# A minibinder against a DUF5018 domain-containing protein

The starting design was an 86-residue minibinder with a helix and several strands, set against a DUF5018 domain-containing protein from Pseudalgibacter alginicilyticus. All structures and outcomes here came from computational prediction rather than measurement, and real binding may differ.

Target sequence: MDIIIKNIKIMKNIKNILFFLLTIVMFSSCEPRVELDRGQWGNNSDLINVLLYVYEFDEHELQEFYDTGELTPSVRKVQRGTGVNIDDINHTASIDLPAAYSLVDDVVVIAVQHHGTLVEPLNGAPTMGLPADLTGGSYTYRIHSADGNYTDWVITVNQL

Starting design: SEMKMSKKDLDKVLKDADISPPYINDDGNVVINAQKFKPGKGSEQYNIKFEVDDDDKVKASVLKYEKDKKGNWKEYSAVVDLDLDD

Co-folded model of the target and the binder:
């Protein structure tokens, strides 16, 4: 929180804000821009990154998971996905799980970083952030924008 | 629908959740997406936009998404005053 607030205060520098606003006004006066009130229409639904987390158990944690089906709060969640490729033109992405880990044998989670509001799994795609069967190859996620639009992203998970 | 959210509640979300890199939208506002996942309990997704109001006070406009029992996404909103005196 404090670092974020400090950055916001830095951006509120009146001189920098005035220069930025003057630049926008000069460009805006050259075209019909009523539909370009970007603050009101927030249309960003970009995918920024894809992540694969593996839960790494010690002996006690693994026994408890086996016995209860629930993750102990101390279990390490470690990002092990590699080779992320994001195609912003076709709205596709891919990520690899290294051969040291297994989509079948390990407890694996998919997650994303994005500039939208909501990431909605479509057509039975796994809920992000929860252990899931990621052996299906490709999954479709809808990233919603603040203005109520969306982009559908196809994310492929490869087992190396 | 509207929800109540304090500055303390928002701080806890940002400490507990997986957050996206902050970015600056076209209006010059800092935006953060945060995701809070609990195994066996589902997920909460947050969109948090930080703004400076006319009185030079920082506020956060928060959207929260969670699934209801029928599997439908529900949207909740809050405005959090981040009463930051210099």
């Amino acid at each position: 929180m404090d670092i974020i607030i400090k950055n916001i205060k830095i951006m509120k520098n009146i001189k920098n804000i005035l220069f930025f606003l003057l630049t926008i006004v000069m460009f805006s006066s050259c075209e019909p821009r009523v539909e370009l009130d970007r603050g009101q229409w927030g249309n960003n639904s970009d995918l920024i990154n894809v992540l694969l987390y593996v839960y790494e158990f010690d002996e006690h944690e693994l026994q408890e998971f086996y016995d209860t089906g629930e993750l102990t709060p101390s279990v390490r969640k470690v990002q092990r996905g590699t080779g992320v490729n994001i195609d912003d033109i076709n709205h596709t992405a891919s990520i690899d799980l290294p051969a040291a880990y297994s989509l079948v044998d390990d407890v694996v989670v998919i997650a994303v970083q994005h500039h939208g509001t909501l990431v909605e799994p479509l057509n039975g795609a796994p809920t992000m952030g929860l252990p899931a069967d990621l052996t299906g190859g490709s999954y479709t996620y809808r990233i919603h924008s603040a203005d109520g639009n969306y982009t559908d992203w196809v994310i492929t998970v490869n087992q190396l | 629908s509207e929800m109540k959210m304090s500055k303390k509640d928002l701080d806890k979300v940002l400490k507990d959740a997986d957050i996206s890199p902050p970015y600056i939208n076209d209006d010059g506002n800092v935006v953060i997406n945060a995701q809070k996942f609990k195994p066996g309990k589902g997920s909460e997704q947050y969109n948090i936009k930080f703004e400076v109001d006319d009185d030079d006070k920082v506020k956060a406009s928060v959207l929260k998404y969670e699934k209801d029992k029928k599997g439908n996404w529900k949207e909740y909103s809050a405005v959090v005053d981040l009463d930051l005196d210099d």

Binder Y23, N33, Q45 and N47 hydrogen-bonded to the target backbone between H114 and V119, while binder Y65 and W73 rested on target L118. The binder's helix, F50, V52 and V58 met the target's N-terminal region. Binder D18 and D56 formed salt bridges with target K77 and K12, respectively.

Each mutant was made from, and compared with, the running best, which was initially the starting design.

## Helix 1, strand 2 and the loops

The first mutant carried D27E, in a binder loop where the aspartate only grazed target Q40. In the prediction, D27E appeared to have no effect on binding. The glutamate also just brushed Q40, suggesting that an extra methylene with the same charge mattered little at this edge.

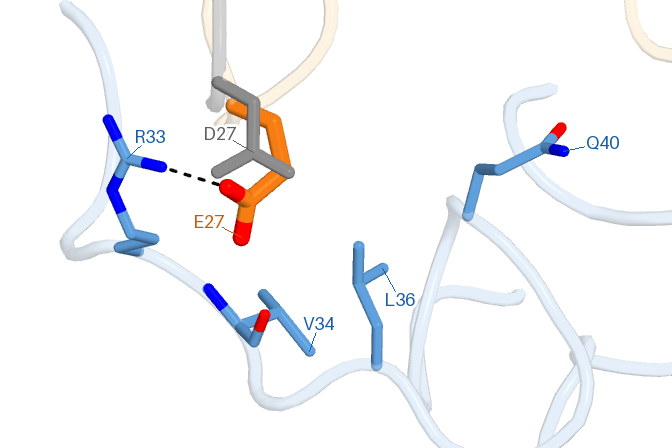
D27E near target L36 and Q40, with the old side chain in gray, the new one in orange and target residues in blue. Only one of the repeated predictions is pictured each time, with dashes for its possible hydrogen bonds; the discussion ignores those that don't recur across predictions.

L14Y replaced a leucine in the binder's helix that lay against target M1. All told, the variant was predicted to bind more weakly. No reliable pose emerged, so the cause was uncertain, but a rigid ring with a polar tip may have fitted less well than leucine.

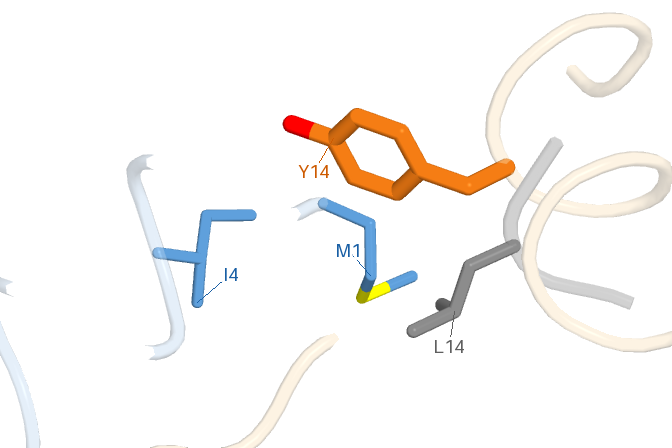
L14Y beside target M1 and I4.

V30K altered a valine on binder strand 2 that lightly touched target M11. Assessed against the target, it showed a large predicted loss in affinity. The model could not place this mutant with confidence. A long, charged side chain was probably a poor match for the hydrophobic face of the target's helix.

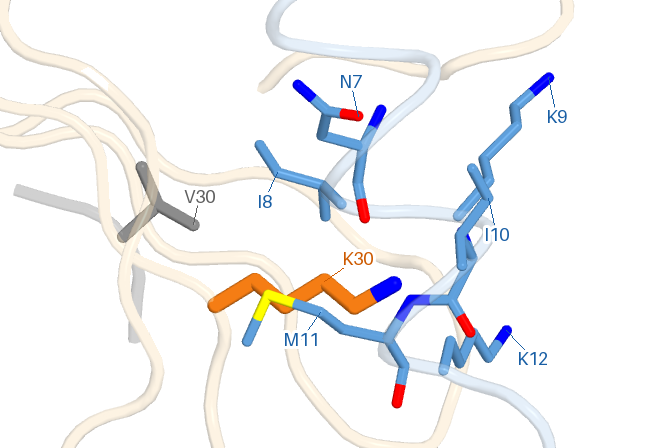
V30K overlaid on the earlier pose, near target I8, M11 and K12.

D86S changed the binder's last residue, which had no stable contact with the target. The substitution appeared to leave modelled binding unchanged. Serine made no lasting contact either, although the pose moved and binder N33 exchanged its hydrogen bond to the backbone of target H114 for one to the side chain.

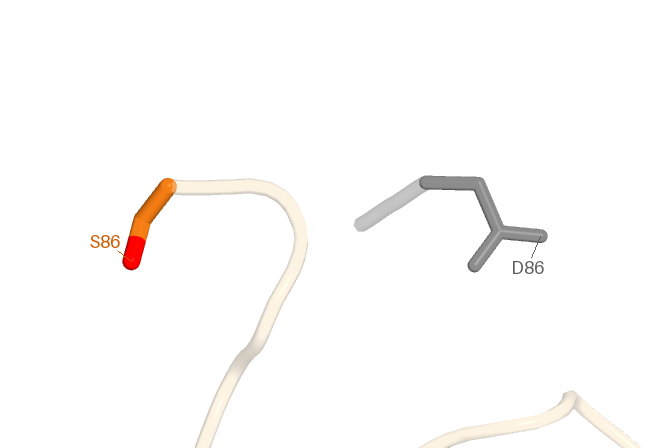
D86S, with no target residue near enough to draw.

## The strands along target H115 to V119

Q45F replaced a glutamine on binder strand 3 that lay against target V119 and hydrogen-bonded to its backbone. Overall, the variant was expected to bind far more weakly, and it had no dependable pose. Phenylalanine cannot supply that hydrogen bond, and its ring may also have crowded the target strand.

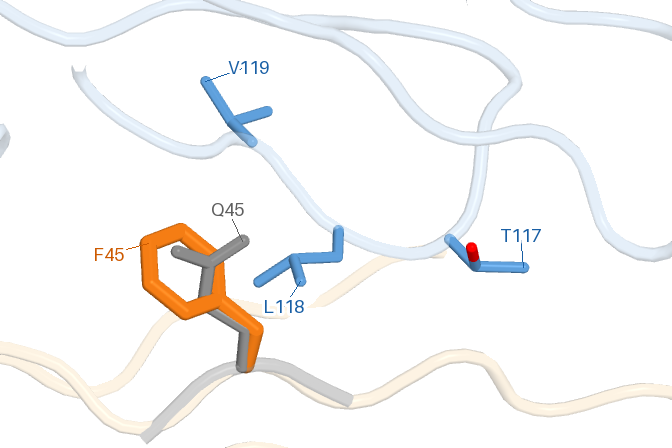
Q45F overlaid on the earlier pose, beside target T117, L118 and V119.

Y65F removed the hydroxyl from a tyrosine on binder strand 4 that rested on target T117 and L118. The computed result was no change in affinity. Phenylalanine kept the same partners, which suggested that the ring provided the useful contact.

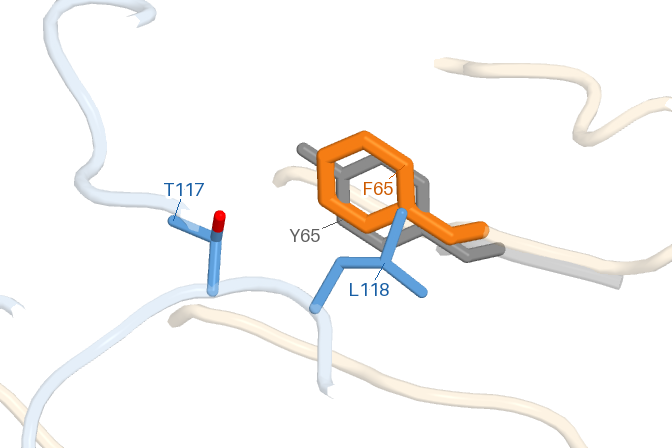
Y65F beside target T117 and L118.

Y23F made the same chemical change on binder strand 1, where the tyrosine leaned on target H115 and hydrogen-bonded to its backbone. This substitution appeared to impair predicted binding. The ring still met H115 and also touched target W41, but the hydrogen bond was gone. Unlike the hydroxyl of Y65, this one had a partner, and the extra packing apparently did not make up for it.

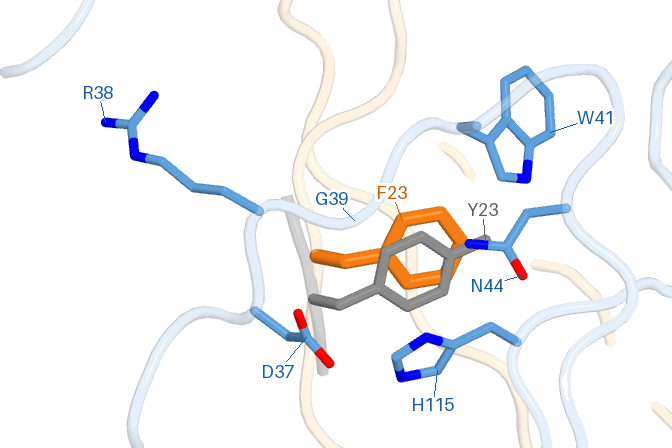
Y23F with target W41, N44 and H115.

N47S shortened an asparagine on binder strand 3 that contacted target T117 and hydrogen-bonded to the backbone of target G116. Taken as a whole, the variant was predicted to bind much more strongly. Serine kept the T117 contact and gave up the G116 bond, while the pose shifted and binder D27 settled against target Q40. The smaller side chain may have let the surfaces seat together better. N47S was carried forward as the running best.

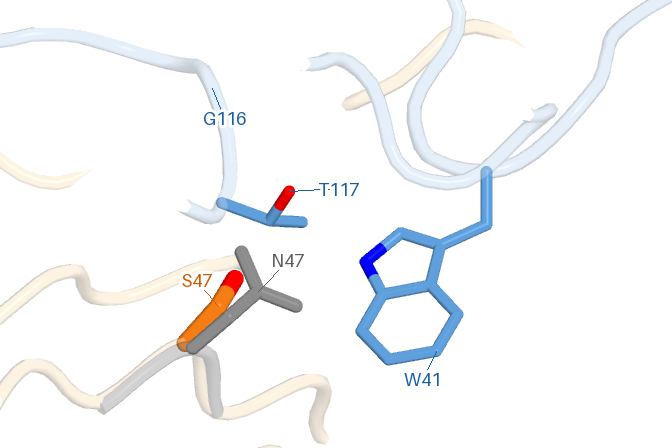
N47S among target W41, G116 and T117.

## Helix 1 and the side chains near target L118 and G129

D11E lengthened an aspartate in the binder's helix that had touched target M1 at the start but had no consistent contact in the running best. Evaluated against the target, the mutant showed a predicted loss in affinity. The pose moved and glutamate found no steady partner, so the contacts did not explain the result.

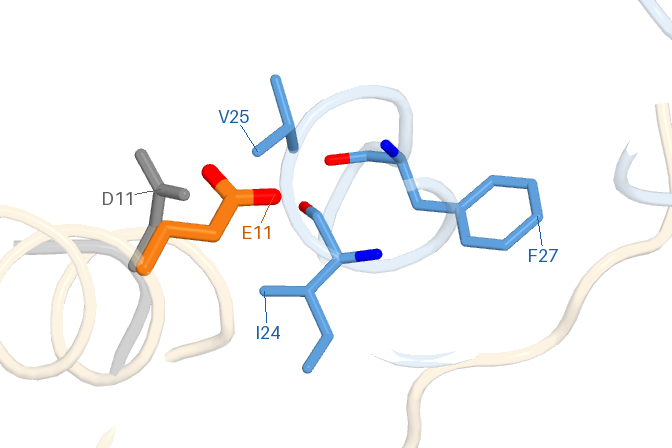
D11E with target I24, V25 and F27.

W73L replaced a tryptophan on binder strand 5 that covered target L118 and E120. It appeared to weaken modelled binding severely. In the altered pose, leucine scarcely reached L118 and missed E120. The broad indole ring probably supplied a reach and surface that leucine lacked.

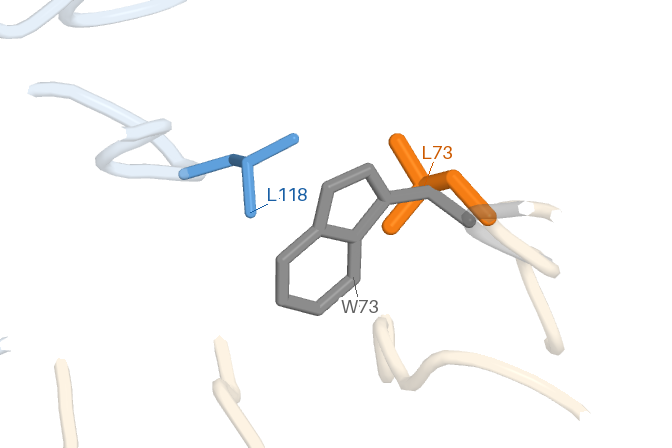
W73L beside target L118.

K67F changed a lysine on binder strand 4 that had no persistent target contact. On balance, the variant was expected to bind far more strongly. Phenylalanine packed against target L118 and T127, plausibly extending the aromatic cover given by binder Y65 and W73.

The pose also shifted. Binder Q35 gained a hydrogen bond to the backbone of target M128, binder P39 met target L71, and binder S43 met target G129, while W73 lost touch with E120. The design carrying N47S and K67F became the running best.

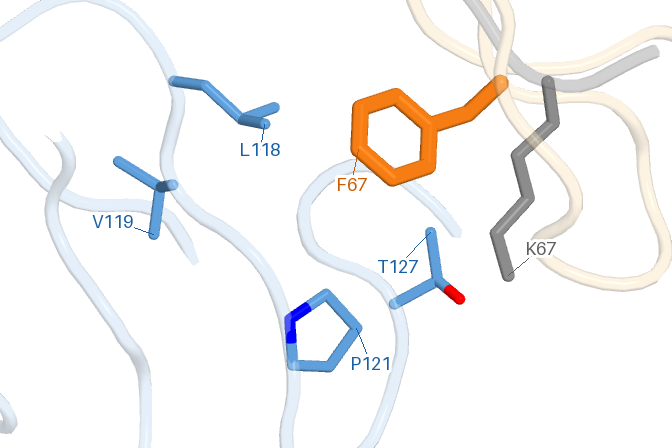
K67F with target L118, V119, P121 and T127.

F37V shrank a phenylalanine on binder strand 2 that by then sat among target Y53, K77, V109, A111 and G129. The prediction for this mutant was a loss in affinity. Valine retained only G129. The pose adjusted, with binder Q35 packing on target M128 and binder S43 moving from target G129 to L130, but this apparently did not compensate for vacating a largely hydrophobic pocket.

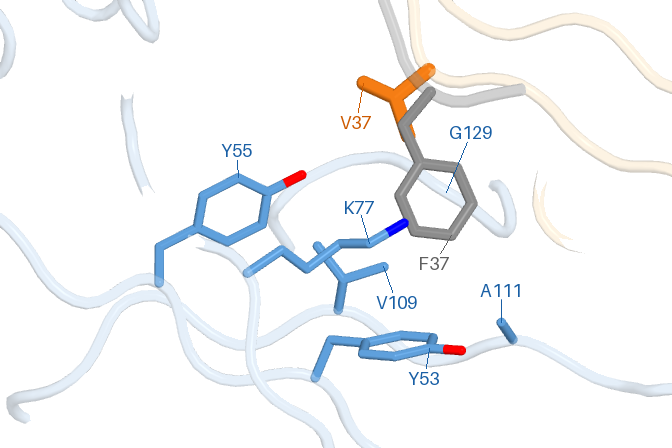
F37V among target Y53, K77, V109, A111 and G129.

## The tail, the loop near target L71 and the strands near target W41

D86R reversed the side-chain charge of the binder's terminal residue, which still lacked a regular target contact. It appeared to make no difference to predicted binding. Arginine also remained unpaired. Together with D86S, this suggested that the target was indifferent to charge at the tail.

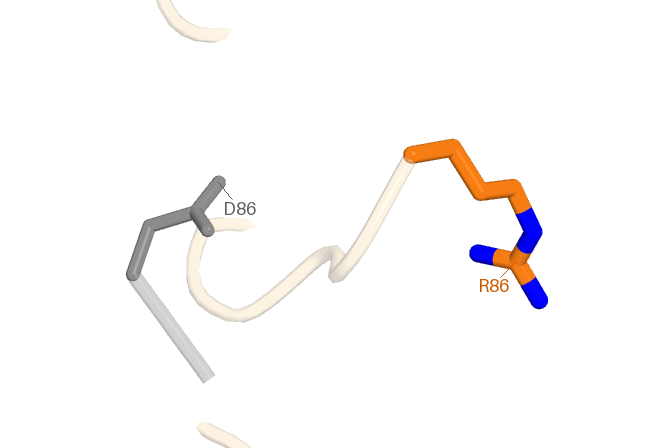
D86R, with no target residue within drawing distance.

I32D replaced an isoleucine on binder strand 2 that made only glancing contact with target I4. Altogether, the variant was computed to bind much more weakly. Its placement was uncertain. A carboxylate may have been costly in these nonpolar surroundings, or may have unsettled the binder's own strand, since aspartate suits strands less well than isoleucine.

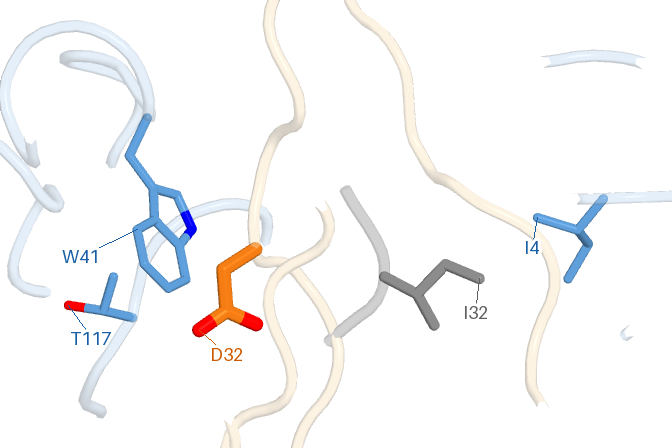
I32D overlaid on the earlier pose, near target I4, W41 and T117.

S47L enlarged the binder serine, which in the running best lay against target W41 and T117 and hydrogen-bonded to W41. Against the target, this mutant showed a large predicted drop in affinity. Leucine touched the same residues but could not make the hydrogen bond.

Elsewhere, binder N25 and Q35 lost their bonds to the backbones of target W41 and M128, respectively, and binder D27 left target Q40, although Q35 found the backbone of target V112. The added bulk probably disturbed the close fit that serine allowed.

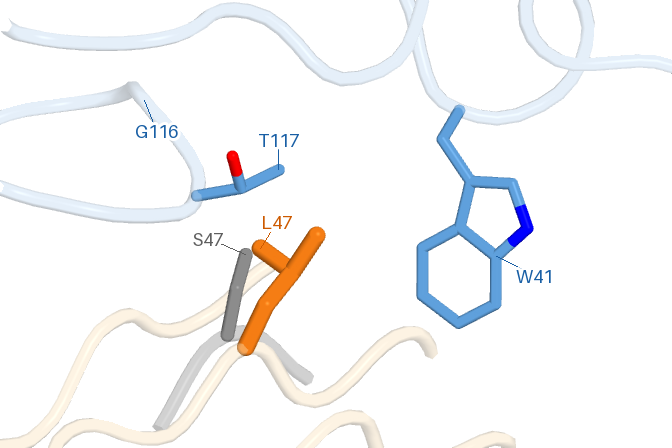
S47L among target W41, G116 and T117.

G40W put a large ring on a binder loop where glycine had only skimmed target E70 and L71. The substitution appeared to have no effect on computed binding. Tryptophan did contact target V107 and P131, but that gain may have been offset by the loss of glycine's flexibility.

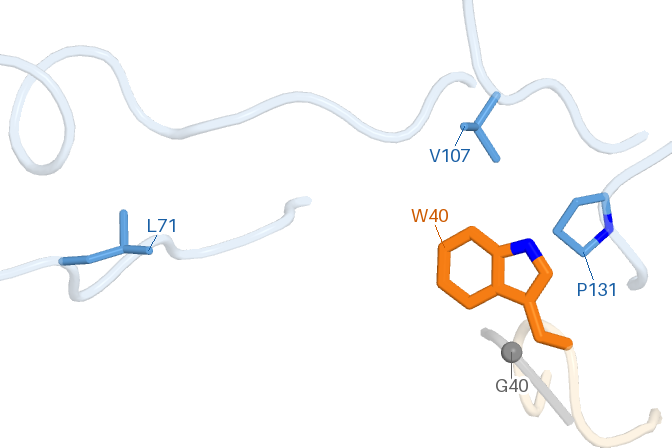
G40W with target L71, V107 and P131.

S47E placed an acid at the binder serine that contacted target T117 and hydrogen-bonded to target W41. In sum, the variant was predicted to bind far more weakly, with no trustworthy pose. Partly burying a charge was probably unfavorable. Asparagine, leucine and glutamate all fared worse than serine here, so limited room was the simplest shared explanation.

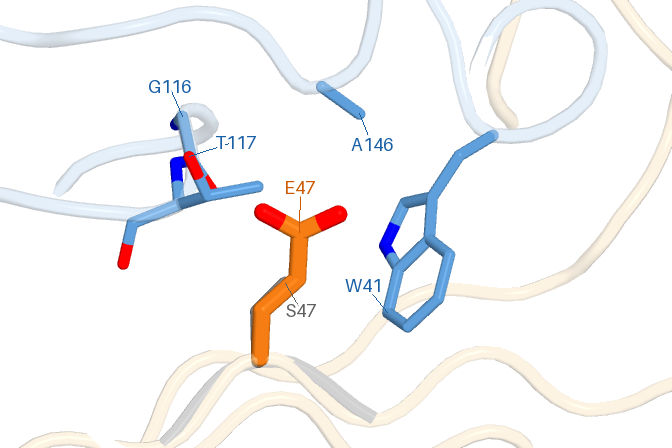
S47E overlaid on the earlier pose, near target W41, G116 and T117.

## The interface as a whole

The best design overall carried N47S and K67F. It had a confidently modelled interface and was predicted to bind far better than the starting design.

Final design: SEMKMSKKDLDKVLKDADISPPYINDDGNVVINAQKFKPGKGSEQYSIKFEVDDDDKVKASVLKYEFDKKGNWKEYSAVVDLDLDD

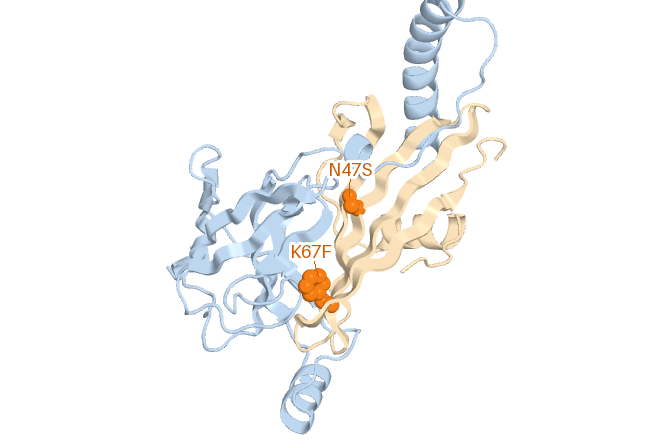
The final complex, with the target in pale blue, the binder in pale orange and the side chains changed from the start as orange spheres.

The predictions favored a small polar side chain at binder position 47, against target W41 and T117, and aromatic cover over target L118 from binder positions 65, 67 and 73. Tyrosine and phenylalanine both served at 65, while 67 favored phenylalanine and 73 tryptophan. Binder F37 was preferred in the pocket by target Y53 and V109, as were binder Y23 and Q45, which hydrogen-bonded to the target backbone. Near the target's N-terminal helix, the predictions favored keeping aliphatic residues at binder positions 14, 30 and 32.

They disfavored charge at binder positions 30 and 32, larger side chains at 47, smaller ones at 37 and 73, tyrosine at 14, phenylalanine at 23 and 45 and, for unclear reasons, glutamate at 11. Binder positions 27, 40 and 86 tolerated the substitutions tried, with no predicted benefit.